Q: What surface does this 87-residue minibinder cover on its target, a prevent-host-death family protein from Micromonosporaceae?

The target is: MDVANFSDLVNKPRETLAGLTGARATAVRLHRRGGDADLMLTTAERYERDQVVVAAAARLLAELLRDVDALTGAQLRRVLQAVFAWSAFLDDEDLREFAGELTDTVRAAAELDNLAPVTTVIAAWRHSAEISADPELVKILTQPADDHGVIAAPDAA

The starting binder is: GMTWKEFIEMLLKAANSPERQIVKALFKLMMKRPGGEIDPEKEEPTKSDVELFLKVLERILEKYIPPDKVSPELKELIEKIKKALEE

Computed backbone of the complex, before any changes:
């Protein structure tokens, strides 16, 4: 993938866009000043083609998973852990909730032609897994409610 | 008084999607305390419970949530609860 500064597009457009033509055309990543987000430049044809595939895949996935509740816990865990290894840290209740939310979100996103919410759902559930996998957090949060004795030792100097 | 369920639901109402999952995950850990199962619909958190939960929640939100994606409503709610606990 070619990377360029945004100013290159203005100053030397033919050279900057050279990677967008030909049989192996790809995208150009444009870096912007001031901490602004990078942009991805591609042809409209490629963008539209990719969107057709993404939308079709999302709709197919949503149809295949219509009855996610019919899957056994073992079947569900096997599938989700193959795609999201971190889901091993989700218990069975959370895993089923994740599957349901993911399925519902994919279906809605496909109808709106906007899959950004799907990435939000995945990231959010990854945080749940990361928290569950953190032994220090487990220790801190499962301590007795009245842990004042440890903190209230003022003369420990 | 306020039950655990009511406390968590108040936070969840102010939270956006990634923040909701963090709140839920921390709550699930909190409910695994020694001494058996806790019924969040009947049991009330102590002042110490709320203080600990909010302290850890703020730390984890800072770790995982980009500053420009932090819910202002959740941040304000946490500060209001912290102030109420000081009284």
């Amino acid at each position: 993938m070619d990377v360029a500064n945004f100013s290159d597009l203005v100053n030397k457009p033919r050279e900057t866009l050279a990677g967008l033509t030909g049989a192996r055309a790809t995208a150009v990543r444009l870096h912007r000043r001031g901490g602004d987000a990078d942009l991805m430049l591609t042809t409209a044809e490629r963008y539209e083609r990719d969107q057709v595939v993404v939308a079709a895949a999302a709709r197919l996935l949503a149809e295949l998973l219509r009855d996610v509740d019919a899957l056994t816990g073992a079947q569900l865990r096997r599938v989700l852990q193959a795609v999201f290894a971190w889901s091993a840290f989700l218990d069975d209740e959370d895993l089923r909730e994740f599957a349901g939310e993911l399925t519902d979100t994919v279906r809605a996103a496909a109808e709106l032609d906007n899959l950004a919410p799907v990435t939000t759902v995945i990231a959010a559930w990854r945080h749940s897994a990361e928290i569950s996998a953190d032994p220090e957090l487990v220790k801190i949060l499962t301590q007795p409610a009245d842990d004042h004795g440890v903190i209230a030792a003022p003369d420990a100097a | 008084g306020m039950t655990w369920k009511e406390f968590i639901e108040m936070l969840l109402k102010a939270a956006n999607s990634p923040e909701r999952q963090i709140v839920k995950a921390l709550f699930k850990l909190m409910m695994k305390r020694p001494g058996g199962e806790i019924d969040p619909e009947k049991e009330e958190p102590t002042k110490s419970d709320v203080e600990l939960f909010l302290k850890v929640l703020e730390r984890i939100l800072e770790k995982y949530i980009p500053p420009d994606k932090v819910s202002p409503e959740l941040k304000e709610l946490i500060e209001k609860i912290k102030k109420a606990l000081e009284e």

A: It covers a mostly helical surface, with an acidic patch at D91, E93 and D94, a polar area around S128, and a hydrophobic stretch from I131 to L141. The binder's second and third helices lie against it. All structures and outcomes here are computed, so they are plausible but unconfirmed by measurement.

Q: Call the best design so far the template, beginning with this one. Is the K28->Q + L29->M + Y64->R design a stronger binder?

A: No, it's predicted to be far weaker. In the template, K28 forms salt bridges with the target's acidic patch, L29 rests on target L137, V138 and L141, and Y64 meets target H127 and E130. The mutant can't be placed reliably, so its contacts are unknown. Losing the charge pairing may contribute, but no mutation is tested alone.

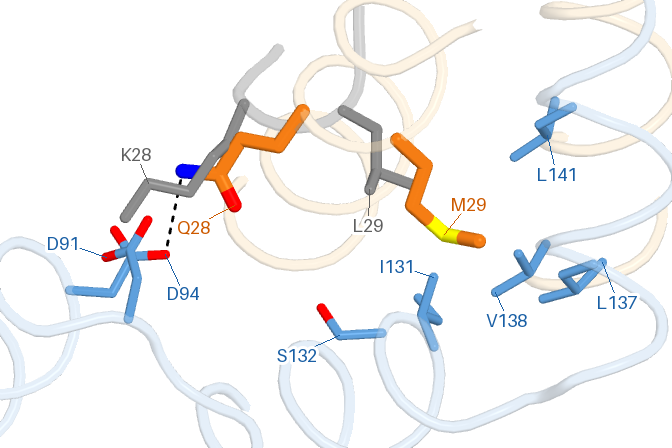
Binder L29->M and K28->Q, with old side chains gray, new ones orange, and target residues including D91, D94, V138 and L141 blue. In every panel, a dashed line is a polar contact in that particular model; the text counts only contacts that most of the models share.

Q: Would swapping the template for I22->V + L29->I + P34->Y improve our hit?

A: No, it's a lateral change in predicted binding. Binder V22 still touches target I131, and I29 trades target L137 for I131, so both keep hydrophobic partners. In the binder's loop, Y34 gives up proline's contact with target T142, while R33 gains a hydrogen bond to the backbone of target Q143. These small changes may offset each other.

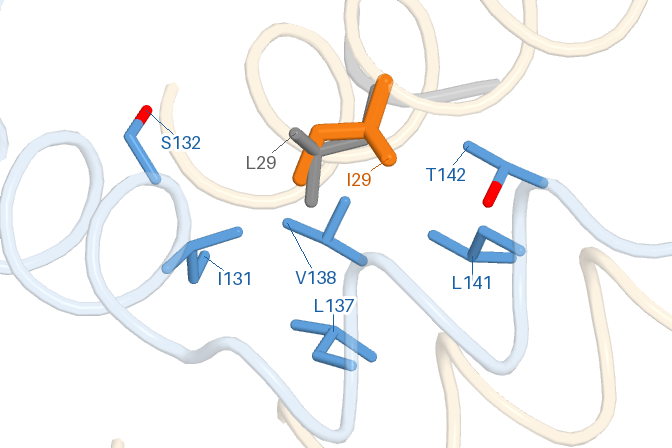
Binder L29->I beside target I131, L137, V138 and L141.

Q: Would you expect L29->I + M30->F + Y64->F to loosen the binder's hold?

A: Yes, the modelled hold loosens. Binder I29 makes the same trade as before, F30 touches target L141 as methionine does, and F64 adds target I131 to tyrosine's partners. The contacts don't explain the decline, though a rigid ring at position 30 may fit less easily than flexible methionine.

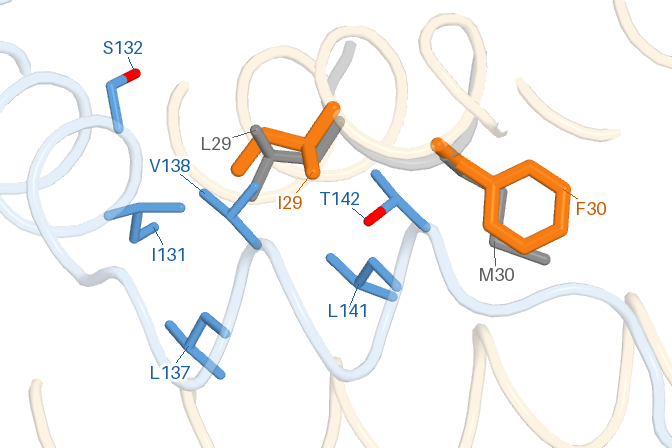
Binder L29->I and M30->F with target I131, V138 and L141.

Q: Does L29->F + K32->Q + Y64->I make this a weaker binder?

A: Yes, far weaker by prediction, with no dependable bound arrangement. The mutations enlarge the binder side chain facing target L137, V138 and L141, neutralize a lysine that only grazes target T142, and remove the ring beside target H127. Crowding or lost aromatic packing could be responsible.

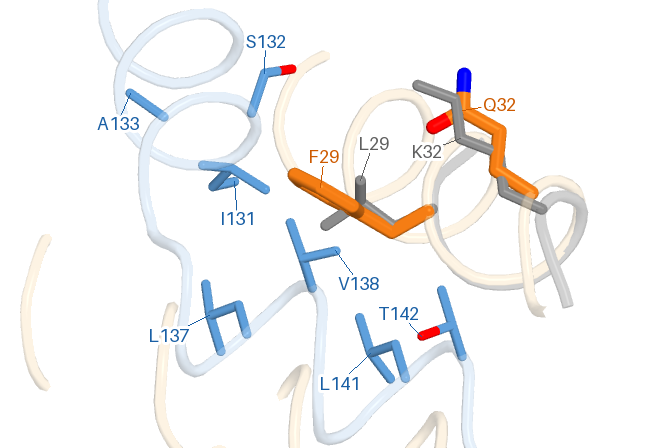
Binder L29->F and K32->Q, overlaid on the template's pose, near target L137, V138, L141 and T142.

Q: Is binding preserved in P18->R + K28->R + L52->F?

A: No, predicted binding is reduced. Binder R18 reaches target H127, whereas proline skims T120 and A124, and F52 keeps leucine's contacts with target I140 and L141. Binder R28 stays positive but pairs only with target D94, losing D91 and E93. Lysine may fit that patch better, although the other mutations could also matter.

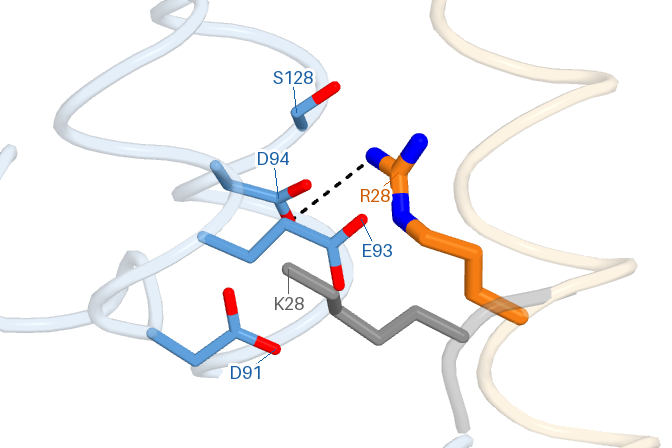
Binder K28->R with target D91, E93 and D94.

Q: Is S17->T + I22->V + Y64->Q a stronger binder?

A: No, it's expected to be weaker. Binder T17 loses serine's faint contact with target T120 and A124, and V22 stays on target I131. Binder Q64 hydrogen-bonds to target H127 but no longer lies against E130, suggesting that a polar bond may not replace a ring's broad surface.

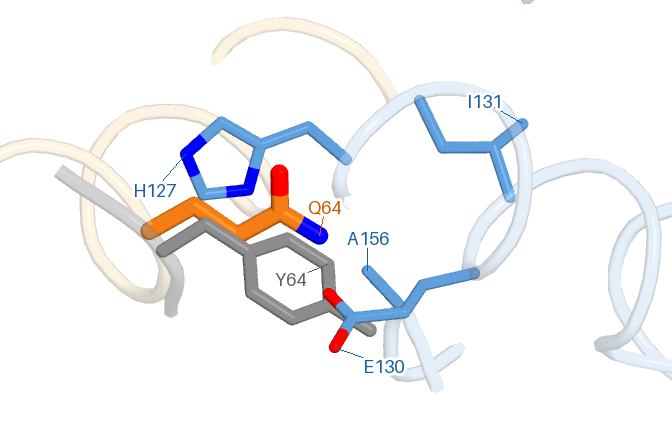
Binder Y64->Q beside target H127, E130 and I131.

Q: Would replacing the template with P18->I + L29->I + Y64->F improve our hit?

A: Yes, it's a predicted improvement, and this becomes the template. Binder I18 settles on target T120, which proline only brushes. I29 and F64 both reach target I131, and although I29 leaves target L137, binder L26 and V56 pick it up. The earlier design with these mutations at 29 and 64 fares worse, so the difference lies in adding I18, keeping M30, or both.

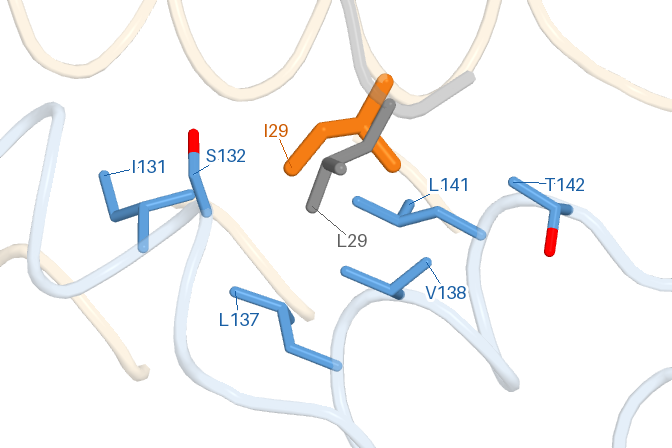
Binder L29->I among target I131, L137, V138 and L141.

Q: Would you expect I22->M + L26->Y + K47->L to loosen this template's hold?

A: Yes, the computed hold loosens greatly, and the binder shifts. Its L26 touches target I131, L137 and L141, but Y26 retains only L141, and binder A25, L52 and V56 also lose hydrophobic contacts. M22 adds target H127, while position 47 stays off the target. A bulky, polar-tipped tyrosine plausibly disrupts the close aliphatic packing.

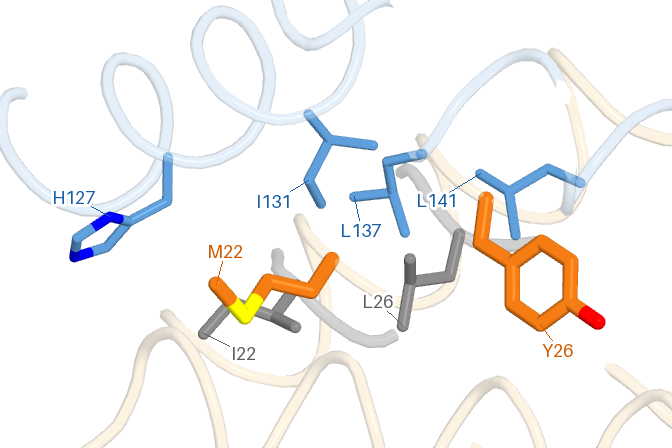
Binder I22->M and L26->Y with target H127, I131, L137 and L141.

Q: Does G1->S + W4->Y + A25->Q weaken the binder?

A: No, it's predicted to bind more strongly, and all three mutations enter the template. Binder Q25 keeps alanine's packing against target S128 and I131 and adds hydrogen bonds to S128 and S132, its amide reaching the serines. Binder positions 1 and 4 make no lasting target contact before or after. Q25 is the likeliest explanation, but it isn't isolated, and the binder also repositions.

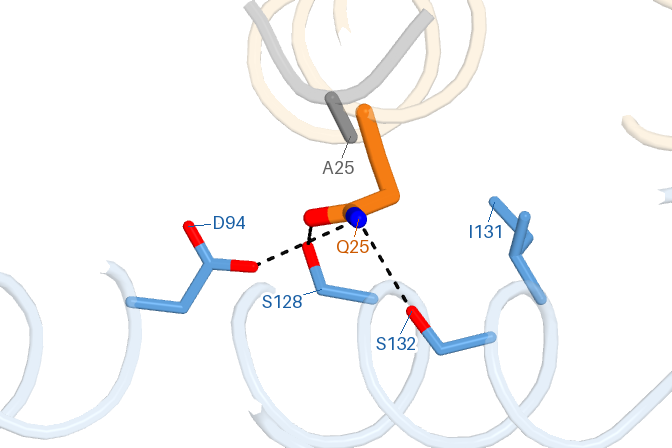
Binder A25->Q beside target S128, I131 and S132.

Q: Is binding preserved with L26->F + K32->Y + S48->A?

A: No, modelled binding falls. Binder F26 loses target L137, and Y32 loses the salt bridge that K32 makes with target D91 in this template. A48 merely grazes target A145. Binder Q25 also loses its hydrogen bond to target S128, and I60 its contact with target I131, so a ring at 26 may again unsettle nearby packing.

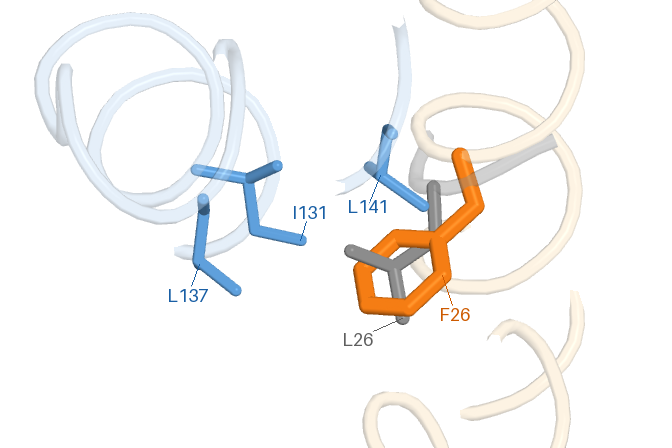
Binder L26->F with target I131, L137 and L141.

Q: Is M2->I + E76->A + L77->M a stronger binder?

A: No, it's predicted to bind about as well, so the template stays. Unlike methionine, binder I2 lies against I151, A153 and P154 in the target's tail, and binder S1, M10 and V50 gain contacts with that region too. Positions 76 and 77, in the binder's fourth helix, remain off the interface. The tail may be too mobile to offer much grip.

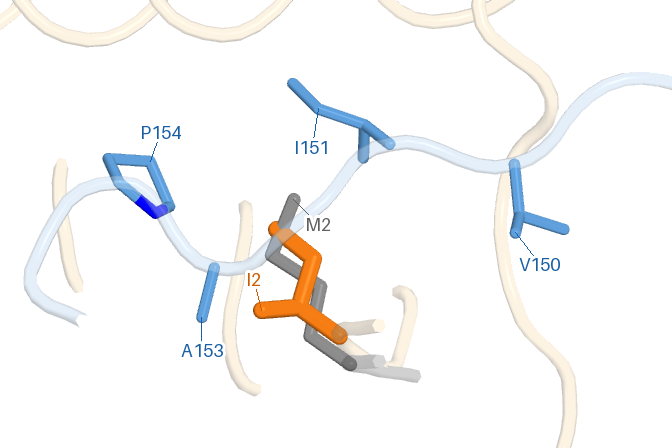
Binder M2->I near target I151, A153 and P154.

Q: Would moving to I22->L + K28->E + P45->V improve our hit?

A: No, it's a predicted setback. Binder E28 replaces lysine's salt bridges with a negative charge near target D94 and E97, where repulsion is likely. L22 moves from target I131 to H127, and binder I18 loses target A123. V45 brushes the target's tail, which proline doesn't steadily reach. Charge reversal is the clearest suspect, though not the only one.

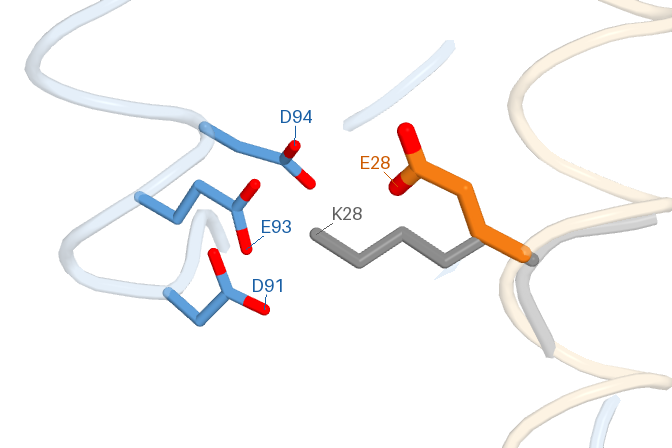
Binder K28->E with target D91, E93 and D94.

Q: Would you expect M2->Y + K32->N + T46->V to loosen the hold?

A: No, the predicted hold is about the same, and the template stands. Binder Y2 newly covers target I151 through P154, V46 reaches target H148, and R33 hydrogen-bonds to the backbone of target Q143. N32 gives up the salt bridge to target D91. Either that bridge is dispensable or the added contacts compensate.

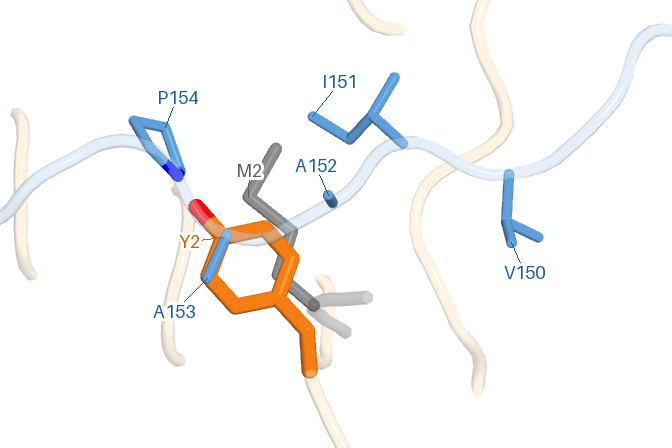
Binder M2->Y beside target I151, A152, A153 and P154.

Q: Does R33->K + P45->M + E76->A make it a weaker binder?

A: No, computed binding is essentially unchanged, and the mutations aren't kept. Binder K33 rests on target T142 as arginine does, consistent with their similarly long side chains. M45 just reaches target G149 through I151, and A76 stays clear of the target. New tail contacts from binder S1, M2 and M10 bring no evident benefit.

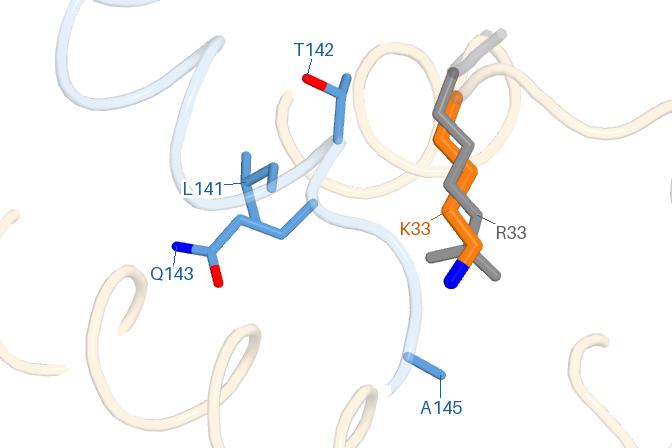
Binder R33->K near target L141, T142 and Q143.

Q: Is binding preserved in P34->E + K47->G + V56->L?

A: Yes, it's predicted to be essentially preserved, without displacing the template. Binder L56 keeps valine's partners, target L137 and L141, so a slightly larger aliphatic group seems to fit. E34 makes a backbone-to-backbone hydrogen bond with target T142, which proline only grazes, and binder R33 adds contacts with target Q143 and P144. Position 47 still doesn't engage the target.

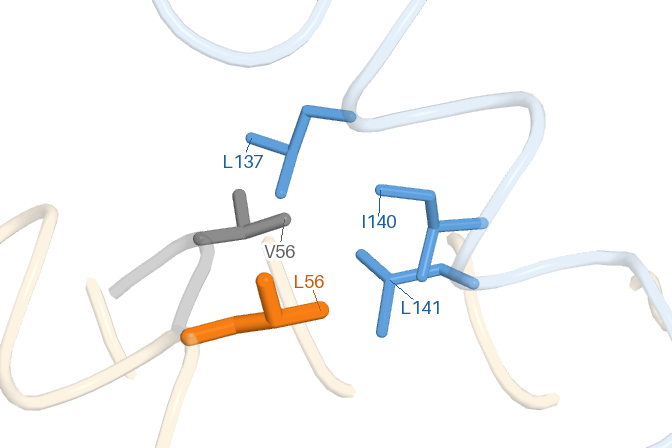
Binder V56->L with target L137, I140 and L141.

Q: Which design comes out best overall?

A: The one carrying G1->S + W4->Y + P18->I + A25->Q + L29->I + Y64->F. It is predicted to bind far better than the start, with a confidently modelled interface.

Its sequence is: SMTYKEFIEMLLKAANSIERQIVKQLFKIMMKRPGGEIDPEKEEPTKSDVELFLKVLERILEKFIPPDKVSPELKELIEKIKKALEE

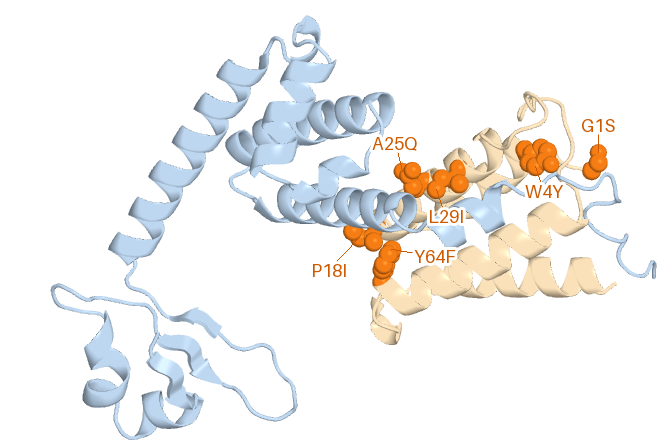
The whole final complex, with the target pale blue, the binder pale orange, and side chains that differ from the start as orange spheres.

Q: What does this target want from a binder?

A: The predictions favor aliphatic side chains at binder positions 22, 26, 29, 52, 56 and 60, covering the target's hydrophobic stretch from I131 to L141. Binder I18 extends the packing to target T120, A123 and A124, and aromatic F64 covers target H127, E130 and I131. Polar areas get matching partners: binder Q21 and Q25 hydrogen-bond to target S128, Q25 also reaches S132, and binder K28 pairs with target D91, E93 and D94. Binder K32 and R33 look more replaceable.

The predictions disfavor designs that replace the binder's K28, put rings at 26, 29, 30 or 52, or remove the ring at 64, although each of those mutations comes with others. Extra contacts with the target's tail bring no clear predicted gain.